The binder, an antibody Fv, covers two helical stretches and their adjoining loops on the dUTP diphosphatase of Bacillus. This surface mixes tyrosines and aliphatic side chains with acidic and basic ones. All structures and effects on binding described here are inferred by computation, not observed in experiments.

Target sequence: MQKRRSPREVILEEYVDGFHFILSLGLYIEYDRYIDEIKNHYRSNSHNYRYSSLTKQFIMIYDAALNFAIRDALYKKLFTLYLCLGDMLGFTHAEIGQAYMKKNEVNHQRQDFS

Starting design: VH: QVQLQESGPGLVKPSETLSLTCTVSGFSVKNRKWHWVRQAPGKGLEWLGVINALNLTYYNTPFTSRLTISVDTSKNQFSLKLSSVTAADTAVYYCANILSYGAQHWGQGTLVTVSS VL: EIVLTQSPDFQSVTPKEKVTITCRASQSVESYLHWYQQKPDQSPKLLIKHASTRASGIPSRFSGSGSGTDFTLTINSLEAEDAATYYCQQVDSSTYTFGQGTKLEIK

Predicted complex (target, then binder):
């Protein structure tokens, strides 16, 4: 009997791939030096960056990512929007962290994110 | 370690084009923001312009007609061209990567004199 | 275009006294403003980032405040080594302009 991944497992893998991309963008601004400021932005502002639908949430993430190339100050907003997407999908930060660390071991990439 | 180093002629004749190159090591020049800043003798810092991660350029208003900033990914360099120079363009020129959150990297600066 | 105007252009101050330097932006830059110190024949040194956060290794006598259009750099107990020129820089927009500078001398 072939074992199938659940829809939730598939979505979590896709989410972690996108999270990896968000963190890779952070390298261009040396985000590791500012990680506490970035995390605090999420903690203080998450309620303001959770939109009414997943579609709207994705649109806002794309908008922030595109404009990040012009205004690197937008990284905190982008990071917060993406974490809020994870909250809306029903993933815990522990699940995301475990899935990210598993993916990072396969890819041999290191991120200074705790 | 990230290092930026300016190079180019130290003397340029009036009406000619000032041309400088910044060699980047430790970072790829791709997908980052690269700035030029200058300081005339005894004067303040003057931001000249930037080329951003989309290869879009933004120039300080007085320089919009004379300034060109470009990137050469094959050499990991970015450059400055300032046309129609006068003695007022005599300055120390810095290349830099300056970020909104405070991370920044500067070259050591190079003096360019505009004189006959 | 965002223009930054500093005040004063020049100040001579007795050691141990408090110094206040202002920077006014022609339009809001939120909190995306840096302060730099520059000593003769040296590159600029970052003092304060994001209006109020000291850069690494900067003494606690330096502080920054403000948001929007009005910003202040304060040196609370001036030391002889603080003689320098000070610049504000906005980093909120597609351009990253500087103020004209404030030269600080110690009596």
């Amino acid at each position: 009997m072939q074992k199938r991944r659940s829809p939730r497992e598939v979505i979590l893998e896709e989410y972690v791939d996108g999270f990896h991309f968000i963190l890779s963008l952070g390298l261009y601004i040396e985000y590791d030096r500012y990680i506490d400021e970035i995390k605090n932005h999420y903690r203080s502002n998450s309620h303001n960056y959770r939109y009414s639908s997943l579609t709207k949430q994705f649109i806002m993430i794309y908008d922030a990512a595109l404009n990040f190339a012009i205004r690197d100050a937008l990284y905190k907003k982008l990071f917060t929007l993406y974490l809020c997407l994870g909250d809306m999908l029903g993933f815990t930060h522990a699940e995301i962290g475990q899935a990210y660390m598993k993916k990072n071991e396969v890819n041999h990439q290191r991120q200074d994110f705790s | 370690q990230v290092q930026l180093q300016e190079s180019g002629p130290g003397l340029v004749k009036p009406s000619e084009t000032l041309s400088l190159t910044c060699t980047v090591s430790g970072f790829s020049v791709k997908n980052r923001k690269w700035h030029w800043v200058r300081q005339a003798p005894g004067k303040g810092l003057e931001w000249l312009g930037v080329i951003n991660a989309l290869n879009l350029t933004y120039y300080n208003t007085p320089f919009t007609s004379r300034l060109t900033i470009s990137v050469d990914t094959s050499k990991n360099q970015f450059s400055l061209k300032l046309s129609s120079v006068t003695a007022a363009d005599t300055a120390v020129y810095y290349c830099a990567n300056i970020l909104s959150y405070g991370a920044q990297h500067w070259g050591q600066g190079t003096l360019v004199t505009v004189s006959s | 275009e965002i223009v930054l105007t500093q005040s004063p252009d020049f100040q001579s101050v007795t050691p141990k006294e408090k110094v206040t330097i202002t920077c006014r932006a022609s339009q809001s830059v939120e909190s995306y403003l840096h302060w730099y110190q520059q000593k003769p024949d040296q590159s600029p040194k970052l003092l304060i980032k994001h209006a109020s956060t000291r850069a690494s290794g900067i003494p606690s006598r330096f502080s920054g405040s403000g948001s929007g259009t009005d910003f202040t750099l304060t040196i609370n107990s001036l030391e002889a080594e603080d003689a320098a020129t000070y610049y504000c820089q906005q980093v909120d927009s597609s351009t990253y302009t500087f103020g004209q500078g404030t030269k600080l001398e110690i009596k």

Numbering is sequential along each chain. Binder residues are marked VH or VL, and all others belong to the target. Each variant is compared with the baseline, the best design up to that point.

## VH Lys33Asp

VH Lys33, in CDR-H1, forms a salt bridge with target Asp72. With aspartate there, predicted affinity falls. No reliable pose emerges, but replacing an ion pair with two neighboring negative charges is a likely cause.

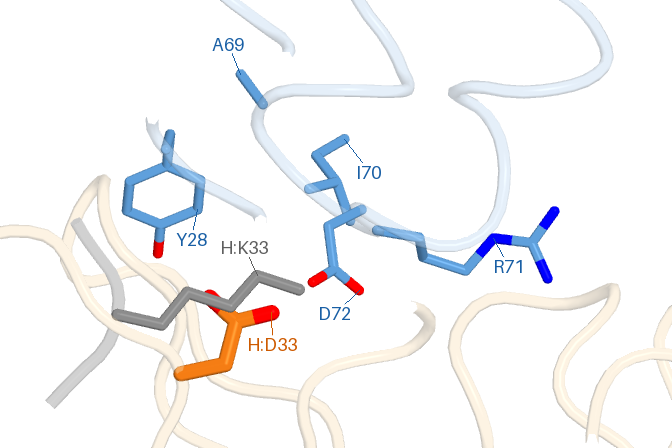
VH Lys33Asp beside target Ile70 and Asp72, with the old side chain gray, the new one orange and target residues blue. Each close-up shows one of several predicted models, with close polar atoms joined by dashes; only those that persist from model to model count as bonds in the text.

## VH Leu99Arg

In CDR-H3, VH Leu99 rests against target Ile29. Arginine is predicted to be harmful. Its placement is uncertain, though a long, charged side chain probably suits this hydrophobic contact poorly.

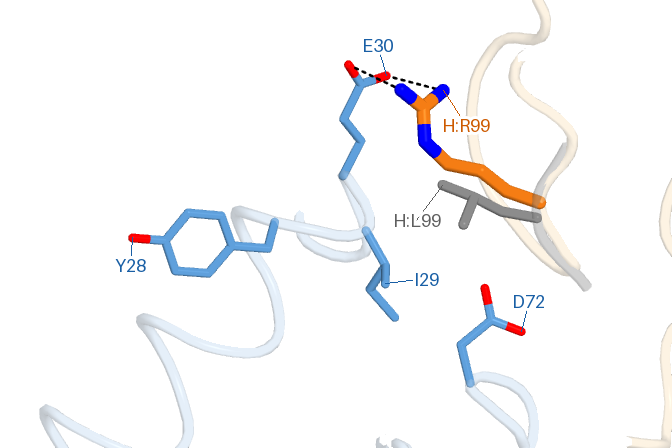
VH Leu99Arg near target Tyr28, Ile29 and Glu30.

## VH Gly102Met + VH Ala103Tyr

Further along CDR-H3, VH Gly102 grazes target Tyr34, while VH Ala103 packs against it and hydrogen-bonds to it through the backbone. The variant comes out behind in the prediction. It has no dependable pose, perhaps because the loop lacks room for the added bulk.

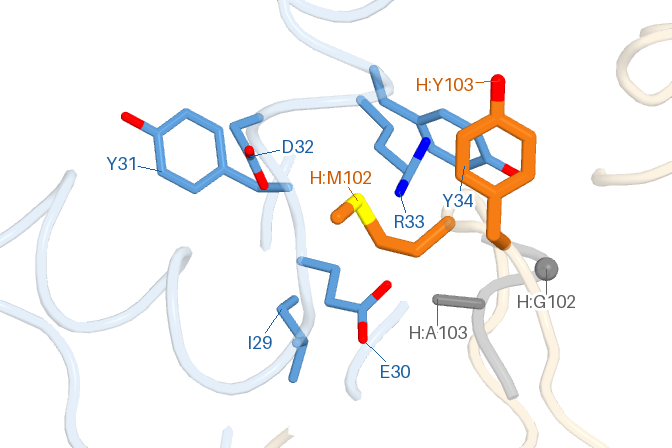
VH Gly102Met + VH Ala103Tyr with the target segment from Ile29 to Tyr34.

## VH Tyr58Asp + VH Tyr101Ala

VH Tyr58, in CDR-H2, only brushes target Ile70. VH Tyr101, in CDR-H3, lies against Ile29, Tyr34, Ala73, Tyr75 and Lys76 and makes several hydrogen bonds. Predicted affinity rises, and both changes enter the baseline.

Neither new residue holds a steady contact, although VH Ser100 gains a hydrogen bond to the Ala73 backbone. The contacts do not readily explain the gain.

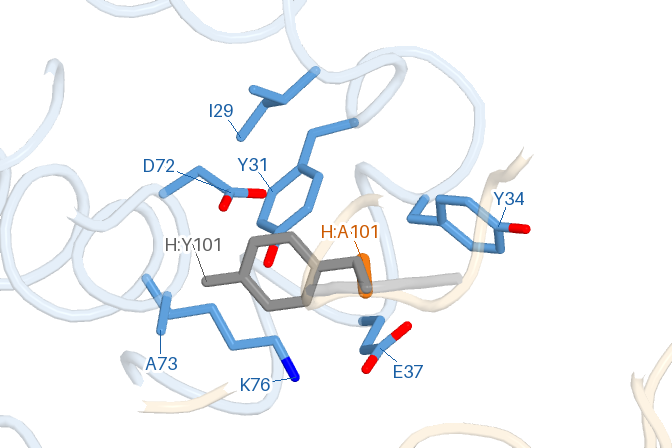
VH Tyr101Ala among target Ile29, Tyr34, Ala73 and Lys76.

## VH Phe27His + VL Tyr32Ile

VH Phe27, in CDR-H1, leans on target Glu30. VL Tyr32, in CDR-L1, sits against Ala73 and hydrogen-bonds to its backbone. Predicted affinity falls sharply, with no clear binding arrangement. Isoleucine cannot supply the tyrosine's hydrogen bond, but either change could be responsible.

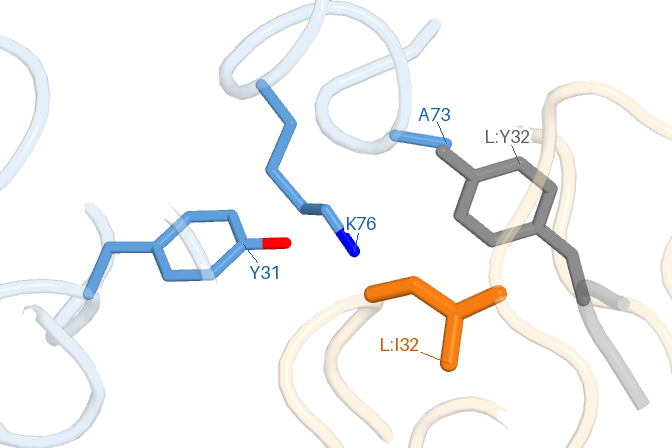
VL Tyr32Ile with target Tyr31, Ala73 and Lys76.

## VH Lys33Gln + VH His105Phe

In this baseline, VH Lys33 bonds to the target Ile70 backbone as well as pairing with Asp72, and VH His105 of CDR-H3 hydrogen-bonds to Glu30. The pair is computed to be strongly unfavorable. The pose is unresolved, but two target carboxylates stand to lose favorable partners, which may explain the drop.

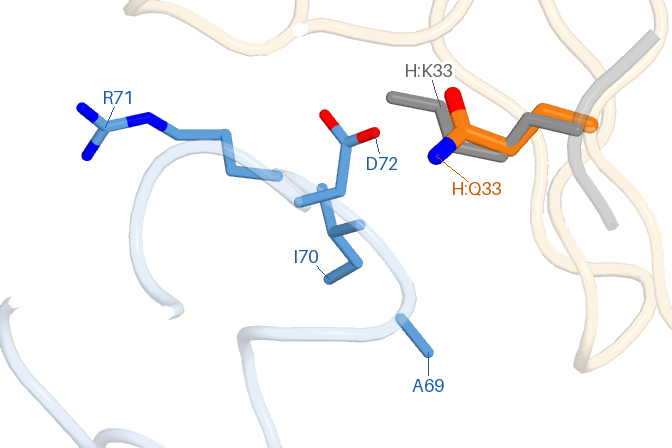
VH Lys33Gln near target Ile70 and Asp72.

## VH Ala101Tyr

VH Ala101 has no lasting target contact, and this change restores the starting tyrosine. It is predicted to be harmless but no better, so alanine stays.

The ring recovers most of its earlier contacts, and VL Tyr32 gains a hydrogen bond to Lys76. Because this variant differs from the start only by VH Tyr58Asp, that change probably accounts for the earlier gain.

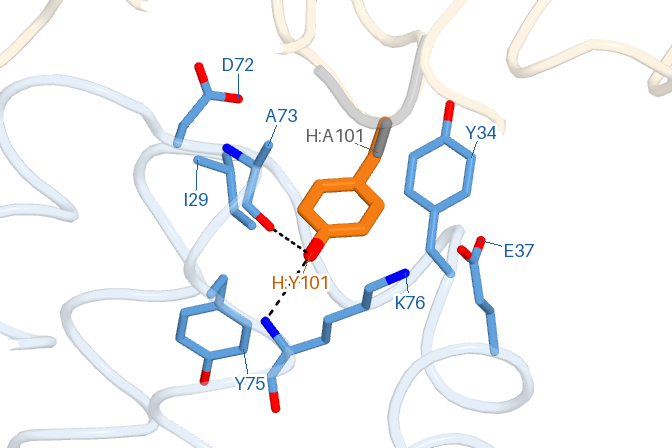
VH Ala101Tyr among target Ile29, Tyr34, Ala73, Tyr75 and Lys76.

## VH Ala101Trp

Tryptophan replaces the same unengaged VH Ala101. Predicted affinity is about level, and the baseline stands. The indole meets target Tyr34, Glu37, Ile38 and Lys76, and the backbone hydrogen-bonds to Tyr34. The cost of accommodating a large ring may offset these contacts.

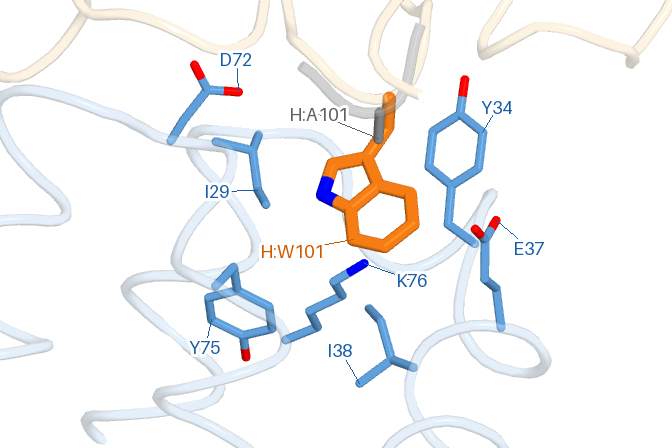
VH Ala101Trp with target Tyr34, Glu37, Ile38 and Lys76.

## VL Lys49Gln + VL Asp92Glu

The framework residue VL Lys49 lies against target Tyr34. VL Asp92, in CDR-L3, holds Arg71 through a salt bridge and a backbone hydrogen bond. The variant is computed to be neutral and is not carried forward. Glutamate keeps both links to Arg71, while glutamine gives up a Tyr34 contact that seems dispensable.

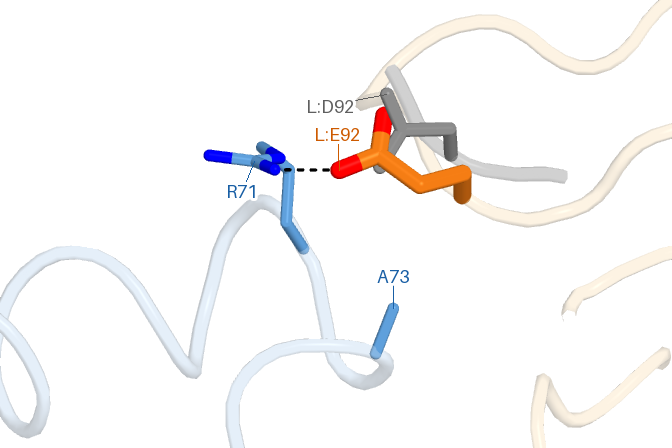
VL Asp92Glu beside target Arg71 and Ala73.

## VL His50Trp + VL Ser93Arg

VL His50, in CDR-L2, lightly contacts target Glu37 and Lys76, and VL Ser93, in CDR-L3, just reaches Arg71. The variant comes out far behind in the prediction and lacks a trustworthy pose. Crowding by tryptophan and repulsion between the arginines are both plausible.

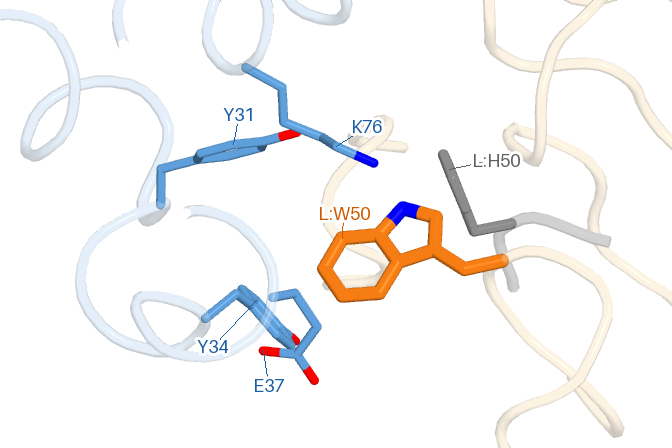
VL His50Trp near target Tyr31, Tyr34, Glu37 and Lys76.

## VL Ser94Phe

VL Ser94, also in CDR-L3, skims target Ile70 and Arg71. Phenylalanine is predicted to be very harmful. The complex cannot be placed reliably, but the likely problem is a ring too large for the space that serine occupies.

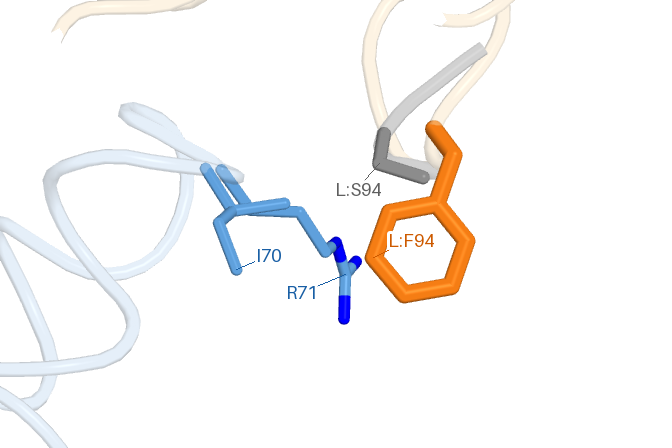
VL Ser94Phe beside target Ile70 and Arg71.

## VH Arg32Tyr

VH Arg32, in CDR-H1, rests on target Tyr28. Tyrosine is computed to be favorable and joins the baseline.

It keeps the Tyr28 contact while other contacts shift. VH Lys33 and VH Val50 now pack against Ile70, and VH Asn52 hydrogen-bonds to the Ala69 backbone. VH Leu54 leaves Ala69, VH Leu99 leaves Glu30, and VH Ser100 loses its bond to Ala73. The benefit may come from this resettling around Ile70.

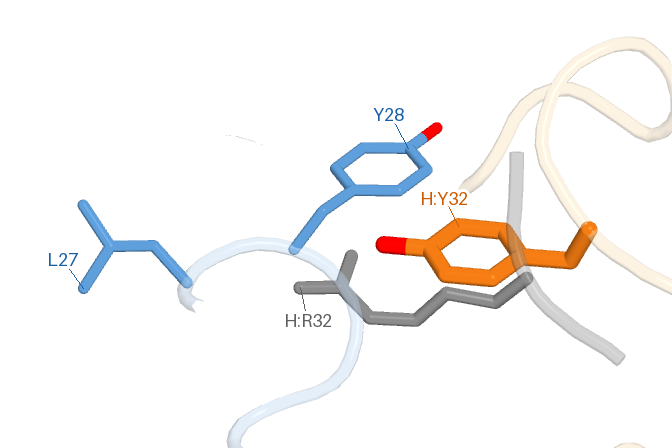
VH Arg32Tyr with target Leu27 and Tyr28.

## VH Ala101Tyr in the VH Tyr32 background

VH Ala101 now nestles against target Tyr31 and Tyr34. When tyrosine replaces it, predicted affinity falls steeply.

The new residue contacts Ile29 and Tyr34, and hydrogen bonds form from VH Ser100 to Ala73 and from VL Tyr96 to Asp72. However, target Tyr31 loses its hydrogen bonds to VL Tyr32 and VL His50, along with its packing against VL Tyr32. Disrupting that cluster may be why a previously neutral change is costly here.

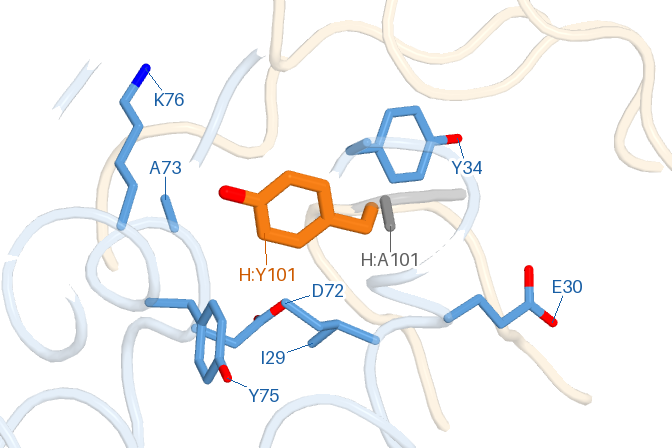
VH Ala101Tyr near target Ile29, Glu30, Tyr34 and Ala73.

## VH Tyr32Leu + VH Leu99Lys

VH Tyr32 lies against target Tyr28, and VH Leu99 against Ile29. Together the changes are predicted to be very harmful, leaving no well-defined pose. As with arginine earlier, a charge beside Ile29 is suspect, though losing the aromatic ring may contribute.

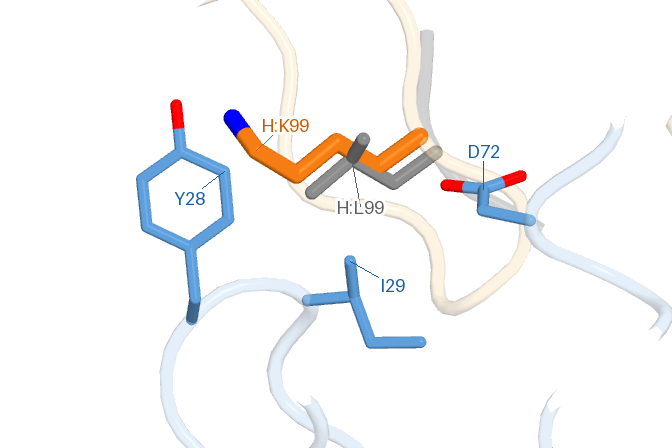
VH Leu99Lys with target Tyr28, Ile29 and Asp72.

## VH Asn52Ala

VH Asn52, in CDR-H2, touches target Ala69 and Ile70 and hydrogen-bonds to the Ala69 backbone. Alanine comes out ahead in the prediction and is kept.

It retains the Ile70 contact, VH Leu56 closes in on the same residue, and VL Tyr96 gains a hydrogen bond to Asp72. A small nonpolar side chain seems to let the loop fit around Ile70 well enough to outweigh the lost bond.

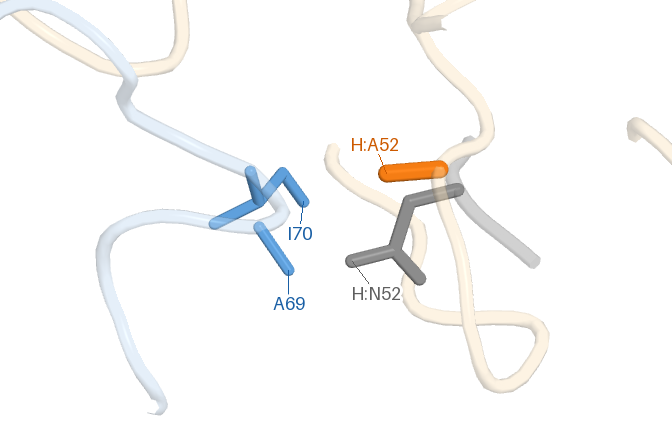
VH Asn52Ala beside target Ala69 and Ile70.

## VH Tyr32Arg + VL Asp92Tyr

VH Tyr32, which contacts target Tyr28, returns to arginine, while tyrosine replaces VL Asp92, the salt-bridge partner of Arg71. Predicted affinity rises, and both changes are carried forward.

VH Arg32 still rests on Tyr28. VL Tyr92 keeps the backbone hydrogen bond to Arg71 and packs against that residue, while VH Lys33 loses its bond to the Ile70 backbone. Aromatic rings often pair well with arginine, but neither change is isolated in this background.

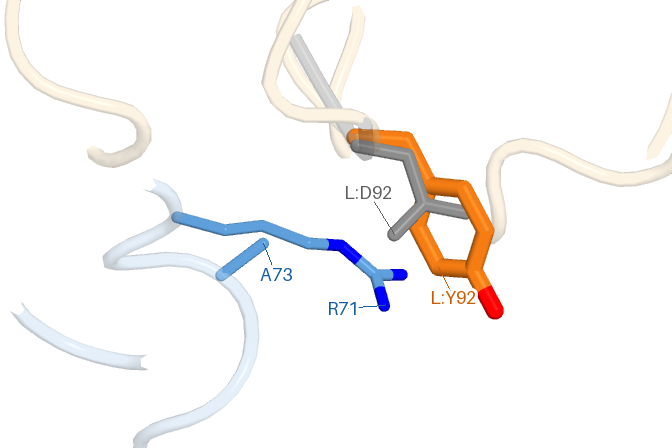
VL Asp92Tyr beside target Arg71 and Ala73.

## The best design and what the target favors

This last variant is the best overall and comes out far ahead of the start in the prediction, with a confidently modelled interface. It differs from the start by VH Asn52Ala + VH Tyr58Asp + VH Tyr101Ala + VL Asp92Tyr.

Final design: VH: QVQLQESGPGLVKPSETLSLTCTVSGFSVKNRKWHWVRQAPGKGLEWLGVIAALNLTDYNTPFTSRLTISVDTSKNQFSLKLSSVTAADTAVYYCANILSAGAQHWGQGTLVTVSS VL: EIVLTQSPDFQSVTPKEKVTITCRASQSVESYLHWYQQKPDQSPKLLIKHASTRASGIPSRFSGSGSGTDFTLTINSLEAEDAATYYCQQVYSSTYTFGQGTKLEIK

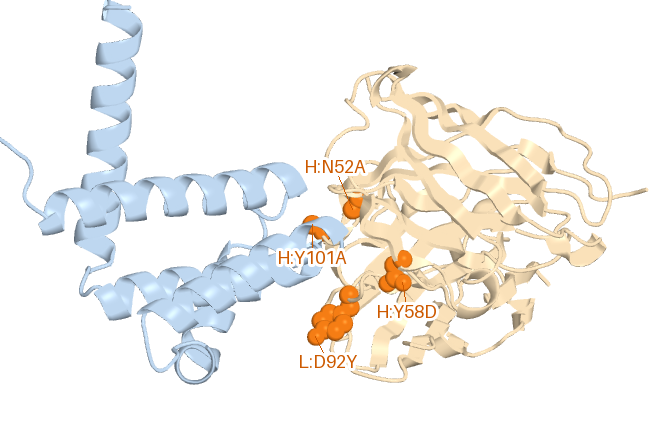
The final complex, with the target pale blue, the binder pale orange and side chains that differ from the start as orange spheres.

The predictions favor a binder that surrounds target Asp72 with a positive charge at VH Lys33 and hydrogen bonds from VH Ser100 and VL Tyr96. The two isoleucines suit nonpolar partners: VH Leu99 for Ile29, and VH Val50, VH Ala52 and VH Leu56 for Ile70. Target Tyr31 is held by the polar rings of VL Tyr32 and VL His50, with a small VH Ala101 alongside. Arg71 takes a backbone hydrogen bond from VL position 92, whether that residue is acidic or tyrosine, and Tyr28 accepts arginine or tyrosine at VH position 32. Aspartate appears preferable to tyrosine at VH position 58, despite making no steady contact.

The predictions argue against an acid at VH position 33, a positive charge at VH position 99 and a bulky ring at VL position 94. They also disfavor enlarging VH positions 102 and 103 together, or placing tyrosine at VH position 101 once the alanine there packs against target Tyr31 and Tyr34.